A binder for this site on Protein YoqH, from Bacillales, had to cover a face of β-strands where small and nonpolar residues lay among polar and charged ones. The chemical problem was to bury that surface while leaving its polar groups with partners or access to water. All structures and outcomes here were computed, and no experiment supported these judgments of binding.

Target sequence: MFKRLTVLLIIFLLHAGTIQAQTFTYPCSIVLHPVRDIPNARGAALITKVKKPYTDLPMSPVRERQSVGIYADWMPLPSSFGEYDRYEGFAQIPGEISWRFKMYPVKEDAPSWFGGTPWAGKFDEISLELPANTQVQVRLSDSKTQRLGPAVLQNTLSGCRS

Starting minibinder, 64 residues: DPALQRVIRLILEGRPKEAVAEYRKAVAEGRKTKSKEEIGEFRLQVKVALHHVFKGAEKYLKDQ

Co-folded model of the target and the binder:
């Protein structure tokens, strides 16, 4: 048993010496690309760290959380895709954990010239570091059933490595 | 993109007027070498940062 463990440690140490560490750079902004034929829809996400107080009292100690913000513009009505009434933001570490959060329509000063509306949302309670393979998505959703539908915009956080 | 990083950092530091000034400079310079789609993506990335920090964030980029 020690010989196999020793070989694994040597291989790991050799790879550690040759692997350039890629650090996740905060803040990071990524573009969210269409995964459906929605020619006018565009999105972006912001990944950052936020400080949140433990209590409502003045001078409360703070905790650090990771935050995912999404802005998506010229989004079609969710109902044009099926039985959906909203968009939700979604972040997933594949095979591990996911987070979903509501998005809301943003008021515009003038009617959309390209159809659709902008939507925005954020989730700022992520308590672990997001790896580069994290998926960030805008997904369809049905508020009546809480059913989460397919993604319409997405990207990974691979562009956040330095 | 260094320009995007500067704009986002100004927004996160609570300096939206300076961020808008840097944004306008970056867009004017970017129009020389970047497509309308690339400029639009830059704008969206700034919009998500503004909306992340400020309520009513659309007012800062109204005339863009």
């Amino acid at each position: 048993m020690f010989k196999r463990l020793t070989v694994l440690l040597i291989i790991f140490l050799l790879h550690a010496g040759t692997i350039q560490a890629q650090t996740f750079t905060y803040p990071c902004s990524i573009v969210l690309h269409p995964v459906r034929d929605i020619p006018n829809a565009r999105g972006a996400a912001l990944i950052t760290k936020v400080k949140k107080p433990y209590t409502d009292l003045p001078m409360s100690p703070v905790r650090e959380r990771q935050s995912v913000g999404i802005y998506a513009d010229w989004m079609p009505l969710p109902s044009s895709f099926g039985e959906y009434d909203r968009y939700e933001g979604f972040a997933q570490i594949p095979g591990e954990i996911s987070w979903r959060f509501k998005m809301y329509p943003v008021k515009e000063d003038a009617p959309s010239w390209f159809g659709g509306t902008p939507w925005a949302g954020k989730f700022d309670e992520i308590s672990l570091e997001l790896p580069a393979n994290t998926q960030v998505q805008v997904r369809l959703s049905d508020s009546k059933t809480q059913r989460l539908g397919p993604a319409v915009l997405q990207n990974t956080l691979s562009g956040c490595r330095s | 993109d260094p320009a995007l990083q500067r704009v986002i950092r100004l927004i996160l530091e609570g300096r939206p007027k300076e961020a808008v000034a840097e944004y306008r400079k970056a867009v004017a310079e970017g129009r020389k070498t970047k497509s309308k789609e690339e400029i639009g993506e830059f704008r969206l990335q700034v919009k998500v940062a503004l909306h992340h920090v400020f309520k009513g964030a659309e007012k800062y980029l109204k005339d863009q």

The binder began with helix 3 lying across the strands and helix 1 beside target P27. Each candidate was made from the running best, initially this starting design, and compared with it.

The first candidate carried H52Y in helix 3, where the histidine had touched target L46 and K122 and formed hydrogen bonds with S67 and K122. Predicted affinity stayed about level, and the swap was not kept. The tyrosine lay against target G69, I70, G121 and K122 and hydrogen-bonded to the backbone of I70 and G121, apparently trading one set of interactions for another of similar worth.

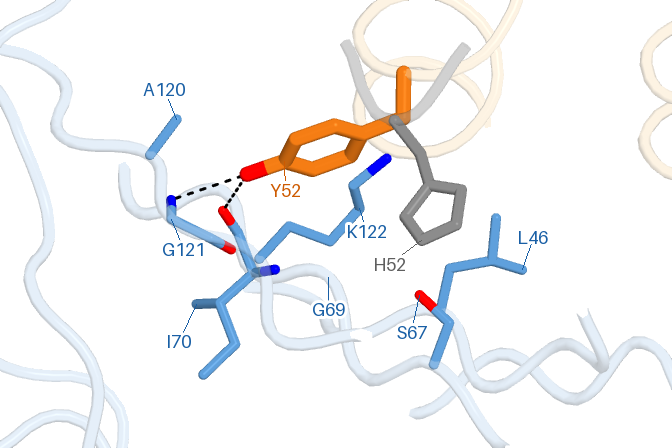
H52Y is shown with the old side chain in gray, the new one in orange, and target residues including S67, I70, G121 and K122 in blue. Only one of the repeated predictions is pictured each time, with dashes for its possible hydrogen bonds; the description keeps to bonds found in a majority of the models.

H51M replaced the neighboring histidine, which had rested against target Y71, V106 and A120. This candidate scored about even with the running best and was set aside. Methionine retained only the Y71 contact. A new salt bridge between binder E37 and target R42 may have offset the loss.

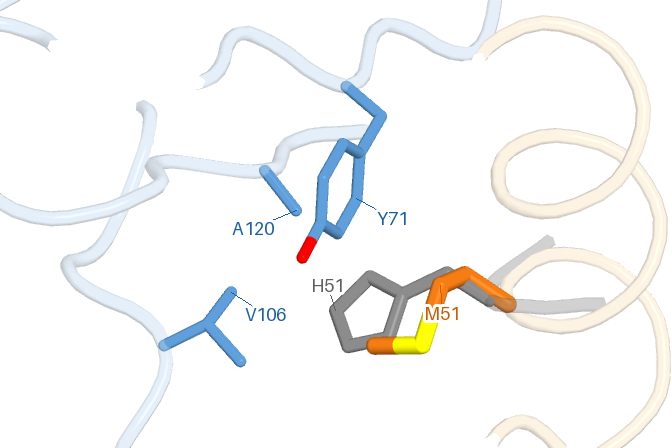
H51M is shown with target Y71, V106 and A120.

A49I and H52D came together in helix 3. The alanine had only grazed target L46, while the histidine had engaged L46, S67 and K122. Predicted affinity fell sharply, and both swaps were dropped. Isoleucine made fuller contact with target L46, but aspartate reached only K122. Putting a short, charged group in place of a ring was a plausible cause, although crowding by the isoleucine could not be excluded.

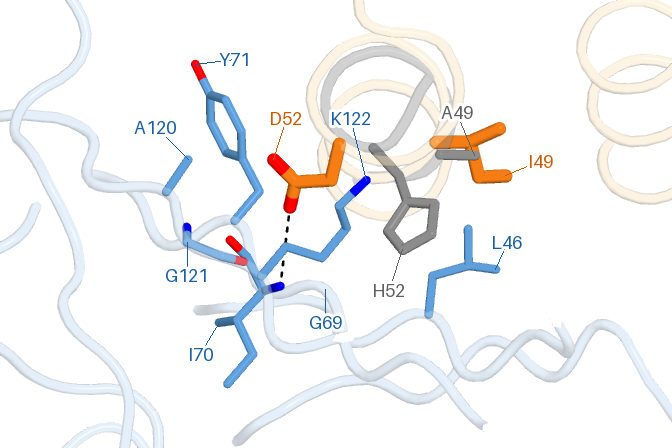
H52D and A49I appear near target L46, Y71 and K122.

In L44F, the swap fell on a helix 3 leucine that had sat against target R42, G43 and Y71. The candidate scored far below the running best. Phenylalanine kept target R42 and Y71 and reached D73 and W74, but left G43. The ring was probably too bulky to settle as close to the strand as leucine had.

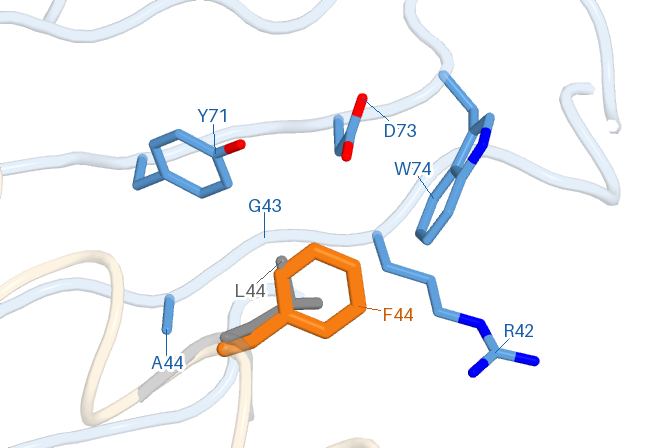
L44F is drawn among target R42, G43, Y71, D73 and W74.

E58Y changed a helix 4 glutamate that had made only glancing contact with target V106 and K107. Predicted affinity hardly moved, so glutamate stayed. The tyrosine lay along target loop residues E108, D109 and A110, while binder H52 lost its backbone hydrogen bond with target K122. Extra contact with this loop seemed to bring no net benefit.

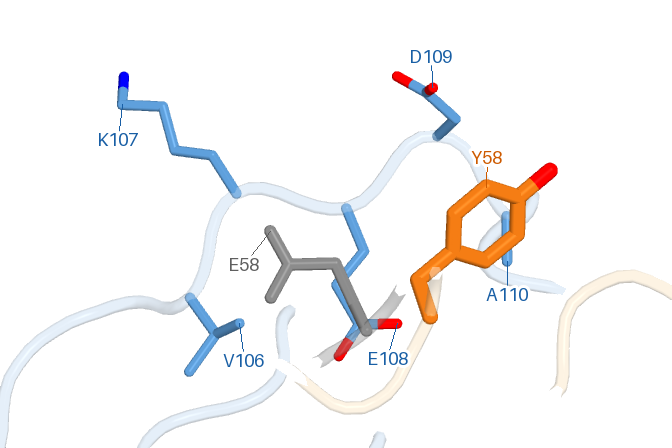
E58Y is shown beside the target loop from V106 to A110.

On helix 1, L12A shortened a leucine that had leaned on target P27. Predicted affinity was lower, and the swap was discarded. Alanine had no consistent contact with the target, and binder H52 shifted from target L46 and S67 toward I70 and G121. The loss likely came from uncovering part of the proline's nonpolar ring.

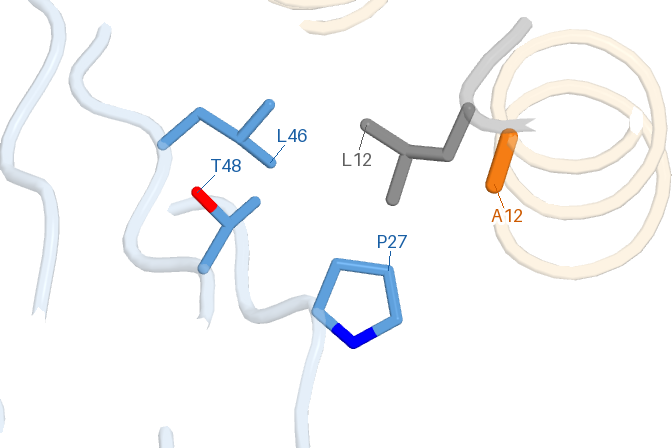
L12A appears with target P27, L46 and T48.

H52W put a larger ring in place of the histidine that had met target L46, S67 and K122. It scored on a par with the running best and was not adopted. Tryptophan covered target G69, A120, G121 and K122 and hydrogen-bonded to the I70 backbone. Together with the tyrosine result, this suggested room for various aromatic rings able to donate a hydrogen bond.

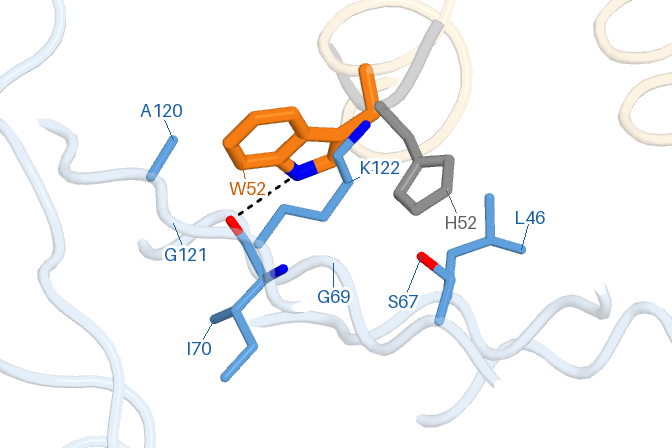
H52W is shown with target G69, I70, A120, G121 and K122.

The next candidate combined L4V and L12F in helix 1, where L4 had brushed target S29 and L12 had contacted target P27. Predicted affinity was essentially unchanged, and neither swap was carried forward. Valine remained marginal, while phenylalanine touched both P27 and L46 of the target. Binder E41 gained a salt bridge to target R42, but binder H52 lost its hydrogen bonds. Position 12 appeared to tolerate another large nonpolar residue.

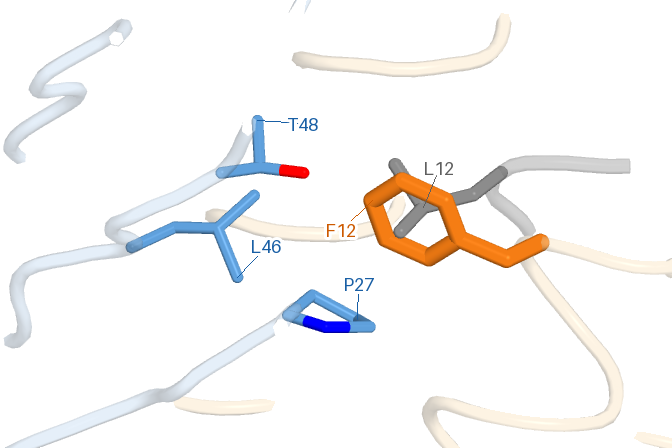
L12F is drawn beside target P27, L46 and T48.

V48I enlarged a helix 3 valine that had nestled among target A44, A45, L46, G69, I70 and Y71. The candidate scored below the running best. Isoleucine lost target A45, and binder H52 lost its hydrogen bonds with target S67 and K122. Even one extra carbon may have disturbed the close seating of the helix on the strands.

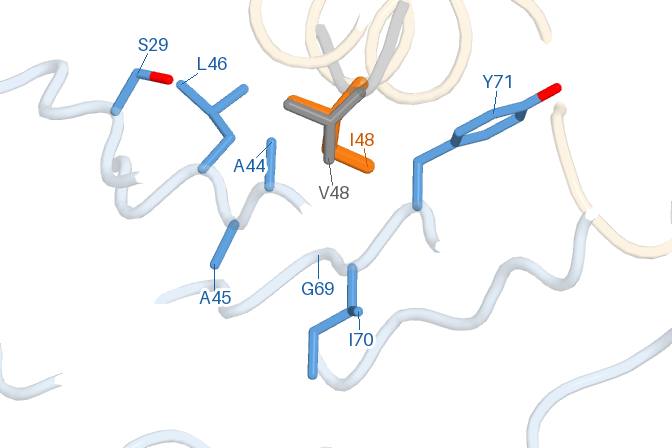
V48I appears amid target A44, A45, L46, G69, I70 and Y71.

E41K reversed the charge of a helix 3 residue that had touched target V31. Predicted affinity rose, and this candidate became the running best. Lysine still lay against V31, and the only added contact was between binder H52 and target S67. These contacts did not clearly explain the gain.

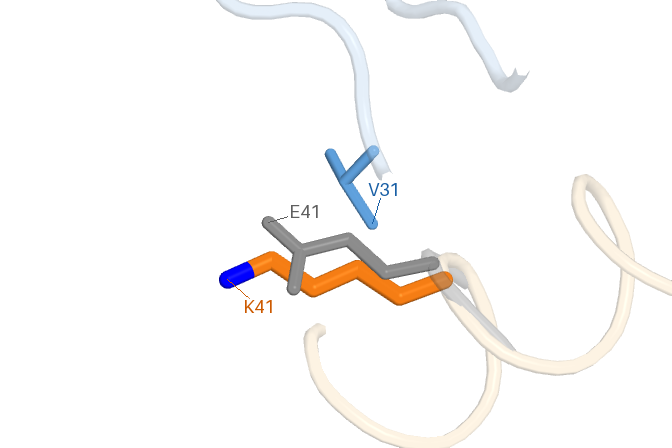
E41K is shown next to target V31.

With K41 in the binder, H51M again replaced the histidine that had contacted target Y71, V106 and A120. Predicted affinity was much lower, and histidine was retained. Methionine once more reached only Y71, and target D73 exchanged its salt bridge with binder R43 for one with binder K47. The same swap had been neutral earlier, so the cost of losing the ring's contacts seemed to depend on the rest of the interface.

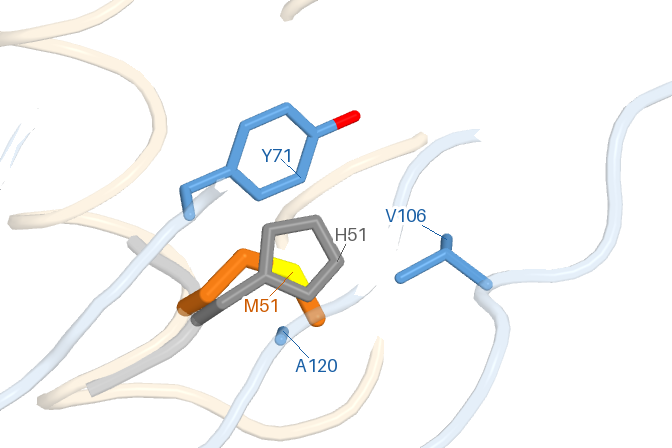
H51M is drawn in the K41 binder with target Y71, V106 and A120.

L44Q was paired with K62R. The helix 3 leucine had covered target R42, G43 and Y71, and the lysine, in a binder loop, had touched target D109. The pair scored far below the running best. No reliable bound arrangement emerged, so new contacts could not be assigned. A polar amide may have been costly to bury where leucine had been, but the two swaps were not separated.

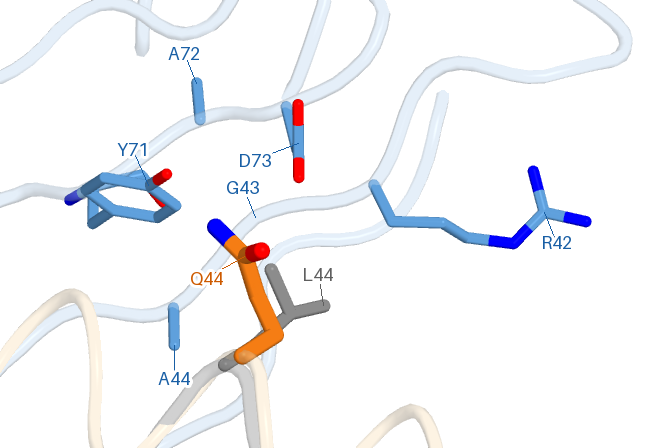
L44Q is laid onto the earlier design's pose, near target R42, G43 and Y71.

K47L exchanged a helix 3 lysine that had lain against target Y71 for a branched hydrocarbon. Predicted affinity fell, and the swap was rejected. Leucine also touched Y71, while binder H52 lost some contact with target S67. Greater hydrophobicity was evidently not enough here, and the branched shape may have fitted poorly beside the tyrosine.

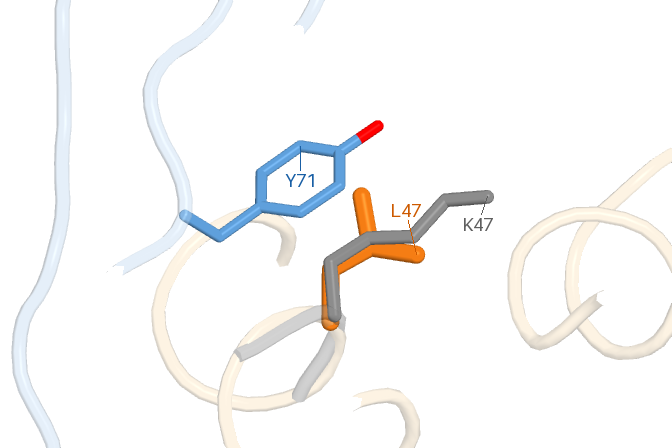
K47L appears beside target Y71.

Another candidate joined Q45E in helix 3 with K59V in helix 4. The glutamine had touched target S29 and V31 and hydrogen-bonded to S29, whereas the lysine had no lasting target contact. The result was a steep fall in predicted affinity. Glutamate kept the hydrogen bond but lost V31, valine stayed clear of the target, and binder L44 slipped off target G43. A partly buried charge at position 45 was the likelier cause, though it was not tested alone.

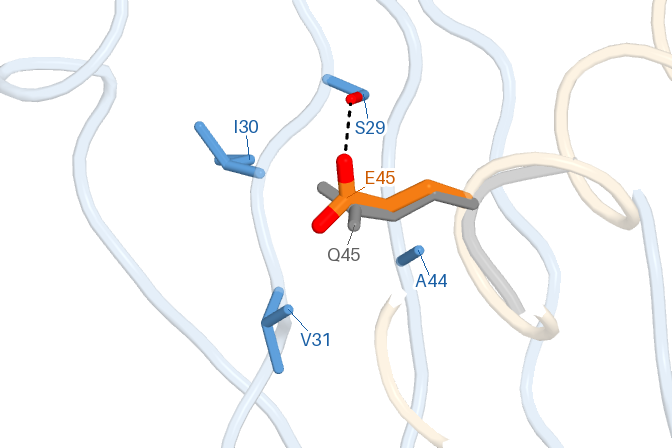
Q45E is shown with target S29, I30, V31 and A44.

K41E and K47A replaced two helix 3 lysines, which had contacted target V31 and Y71 respectively. This candidate scored above the running best and took its place. The restored glutamate still touched V31, and alanine still reached Y71. Binder H51 gained a hydrogen bond to target Y104, binder Q45 rearranged its bonding with target S29, and binder H52 moved from target L46 and S67 toward G69. Unlike leucine, the small alanine may have let the helix settle more comfortably against Y71.

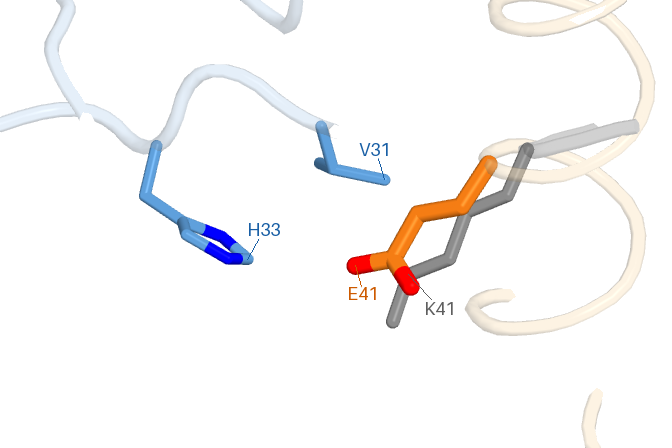
K41E is drawn with target V31 and H33.

On that background, L44I altered the branching of the leucine next to target R42, G43 and Y71. Predicted affinity held roughly steady, and leucine remained. Isoleucine preserved those contacts and added target A44, although binder K59 lost a salt bridge to target D109. An aliphatic side chain of the same size apparently fitted where phenylalanine had not.

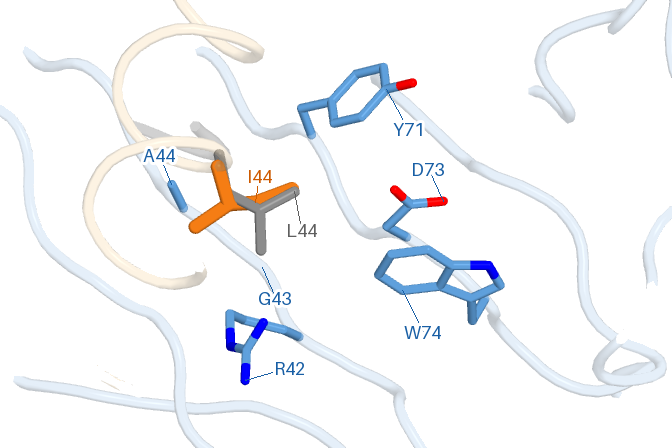
L44I appears among target R42, G43, A44 and Y71.

R9F in helix 1 was combined with Q45Y in helix 3. The arginine had rested on target P27, and the glutamine had contacted target S29 and V31, with hydrogen bonds to S29. The candidate scored far below the running best. Phenylalanine made no stable target contact, and tyrosine spread over target S29, I30, V31 and A44 without the hydrogen bonds. Binder I8, E41 and H51 lost contact with target L46, V31 and Y71 respectively. The bulky tyrosine may have displaced the binder, but either swap could have contributed.

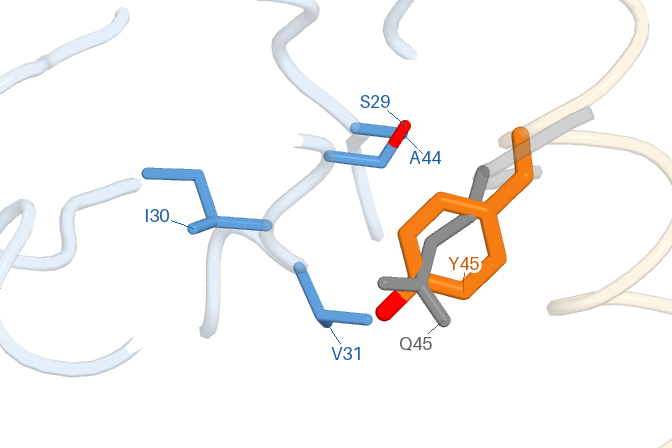
Q45Y is shown against target S29, I30, V31 and A44.

The best design overall was the candidate made by K41E and K47A: DPALQRVIRLILEGRPKEAVAEYRKAVAEGRKTKSKEEIGEFRLQVAVALHHVFKGAEKYLKDQ

It scored far above the starting design. Because position 41 had returned to glutamate, K47A was its only difference from the start and accounted for that predicted gain. Lysine at 41 was never tried together with alanine at 47.

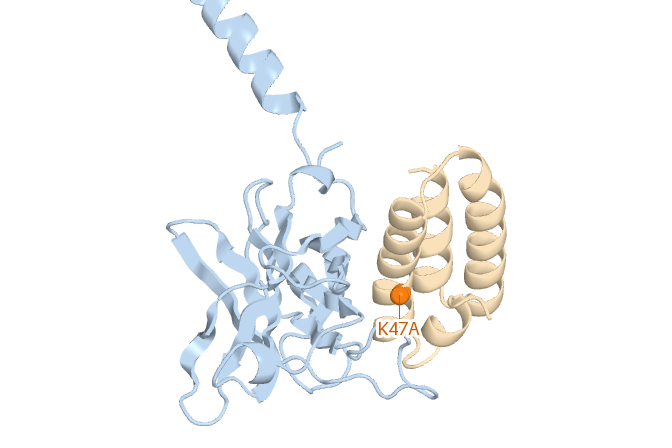
The final complex is shown with the target in pale blue, the binder in pale orange and the changed side chain, binder A47, as orange spheres.

The predictions favored a binder whose helix 3 fitted closely against the strands through modest nonpolar side chains. That meant valine at 48 over target A44 to L46, I70 and Y71, leucine or isoleucine at 44 over target G43, and alanine at 47 beside target Y71. Around these, they favored glutamine at 45 for hydrogen bonds with target S29, histidine at 51 to reach target Y71, Y104, V106 and A120, and a hydrogen-bonding ring at 52, where histidine, tyrosine and tryptophan fared alike. A large nonpolar residue at 12 helped binder I8 and R9 cover target P27. Modelled salt bridges from binder R43, K59 and K62 to target D73, D109 and E108 completed the interface, though their individual worth was not established.

The predictions argued against an aromatic ring at binder position 44, extra bulk at 48, leucine at 47 and alanine at 12, and they made methionine at 51 a risk. On the weaker evidence of paired swaps, they also disfavored glutamine at 44, glutamate or tyrosine at 45, and aspartate at 52.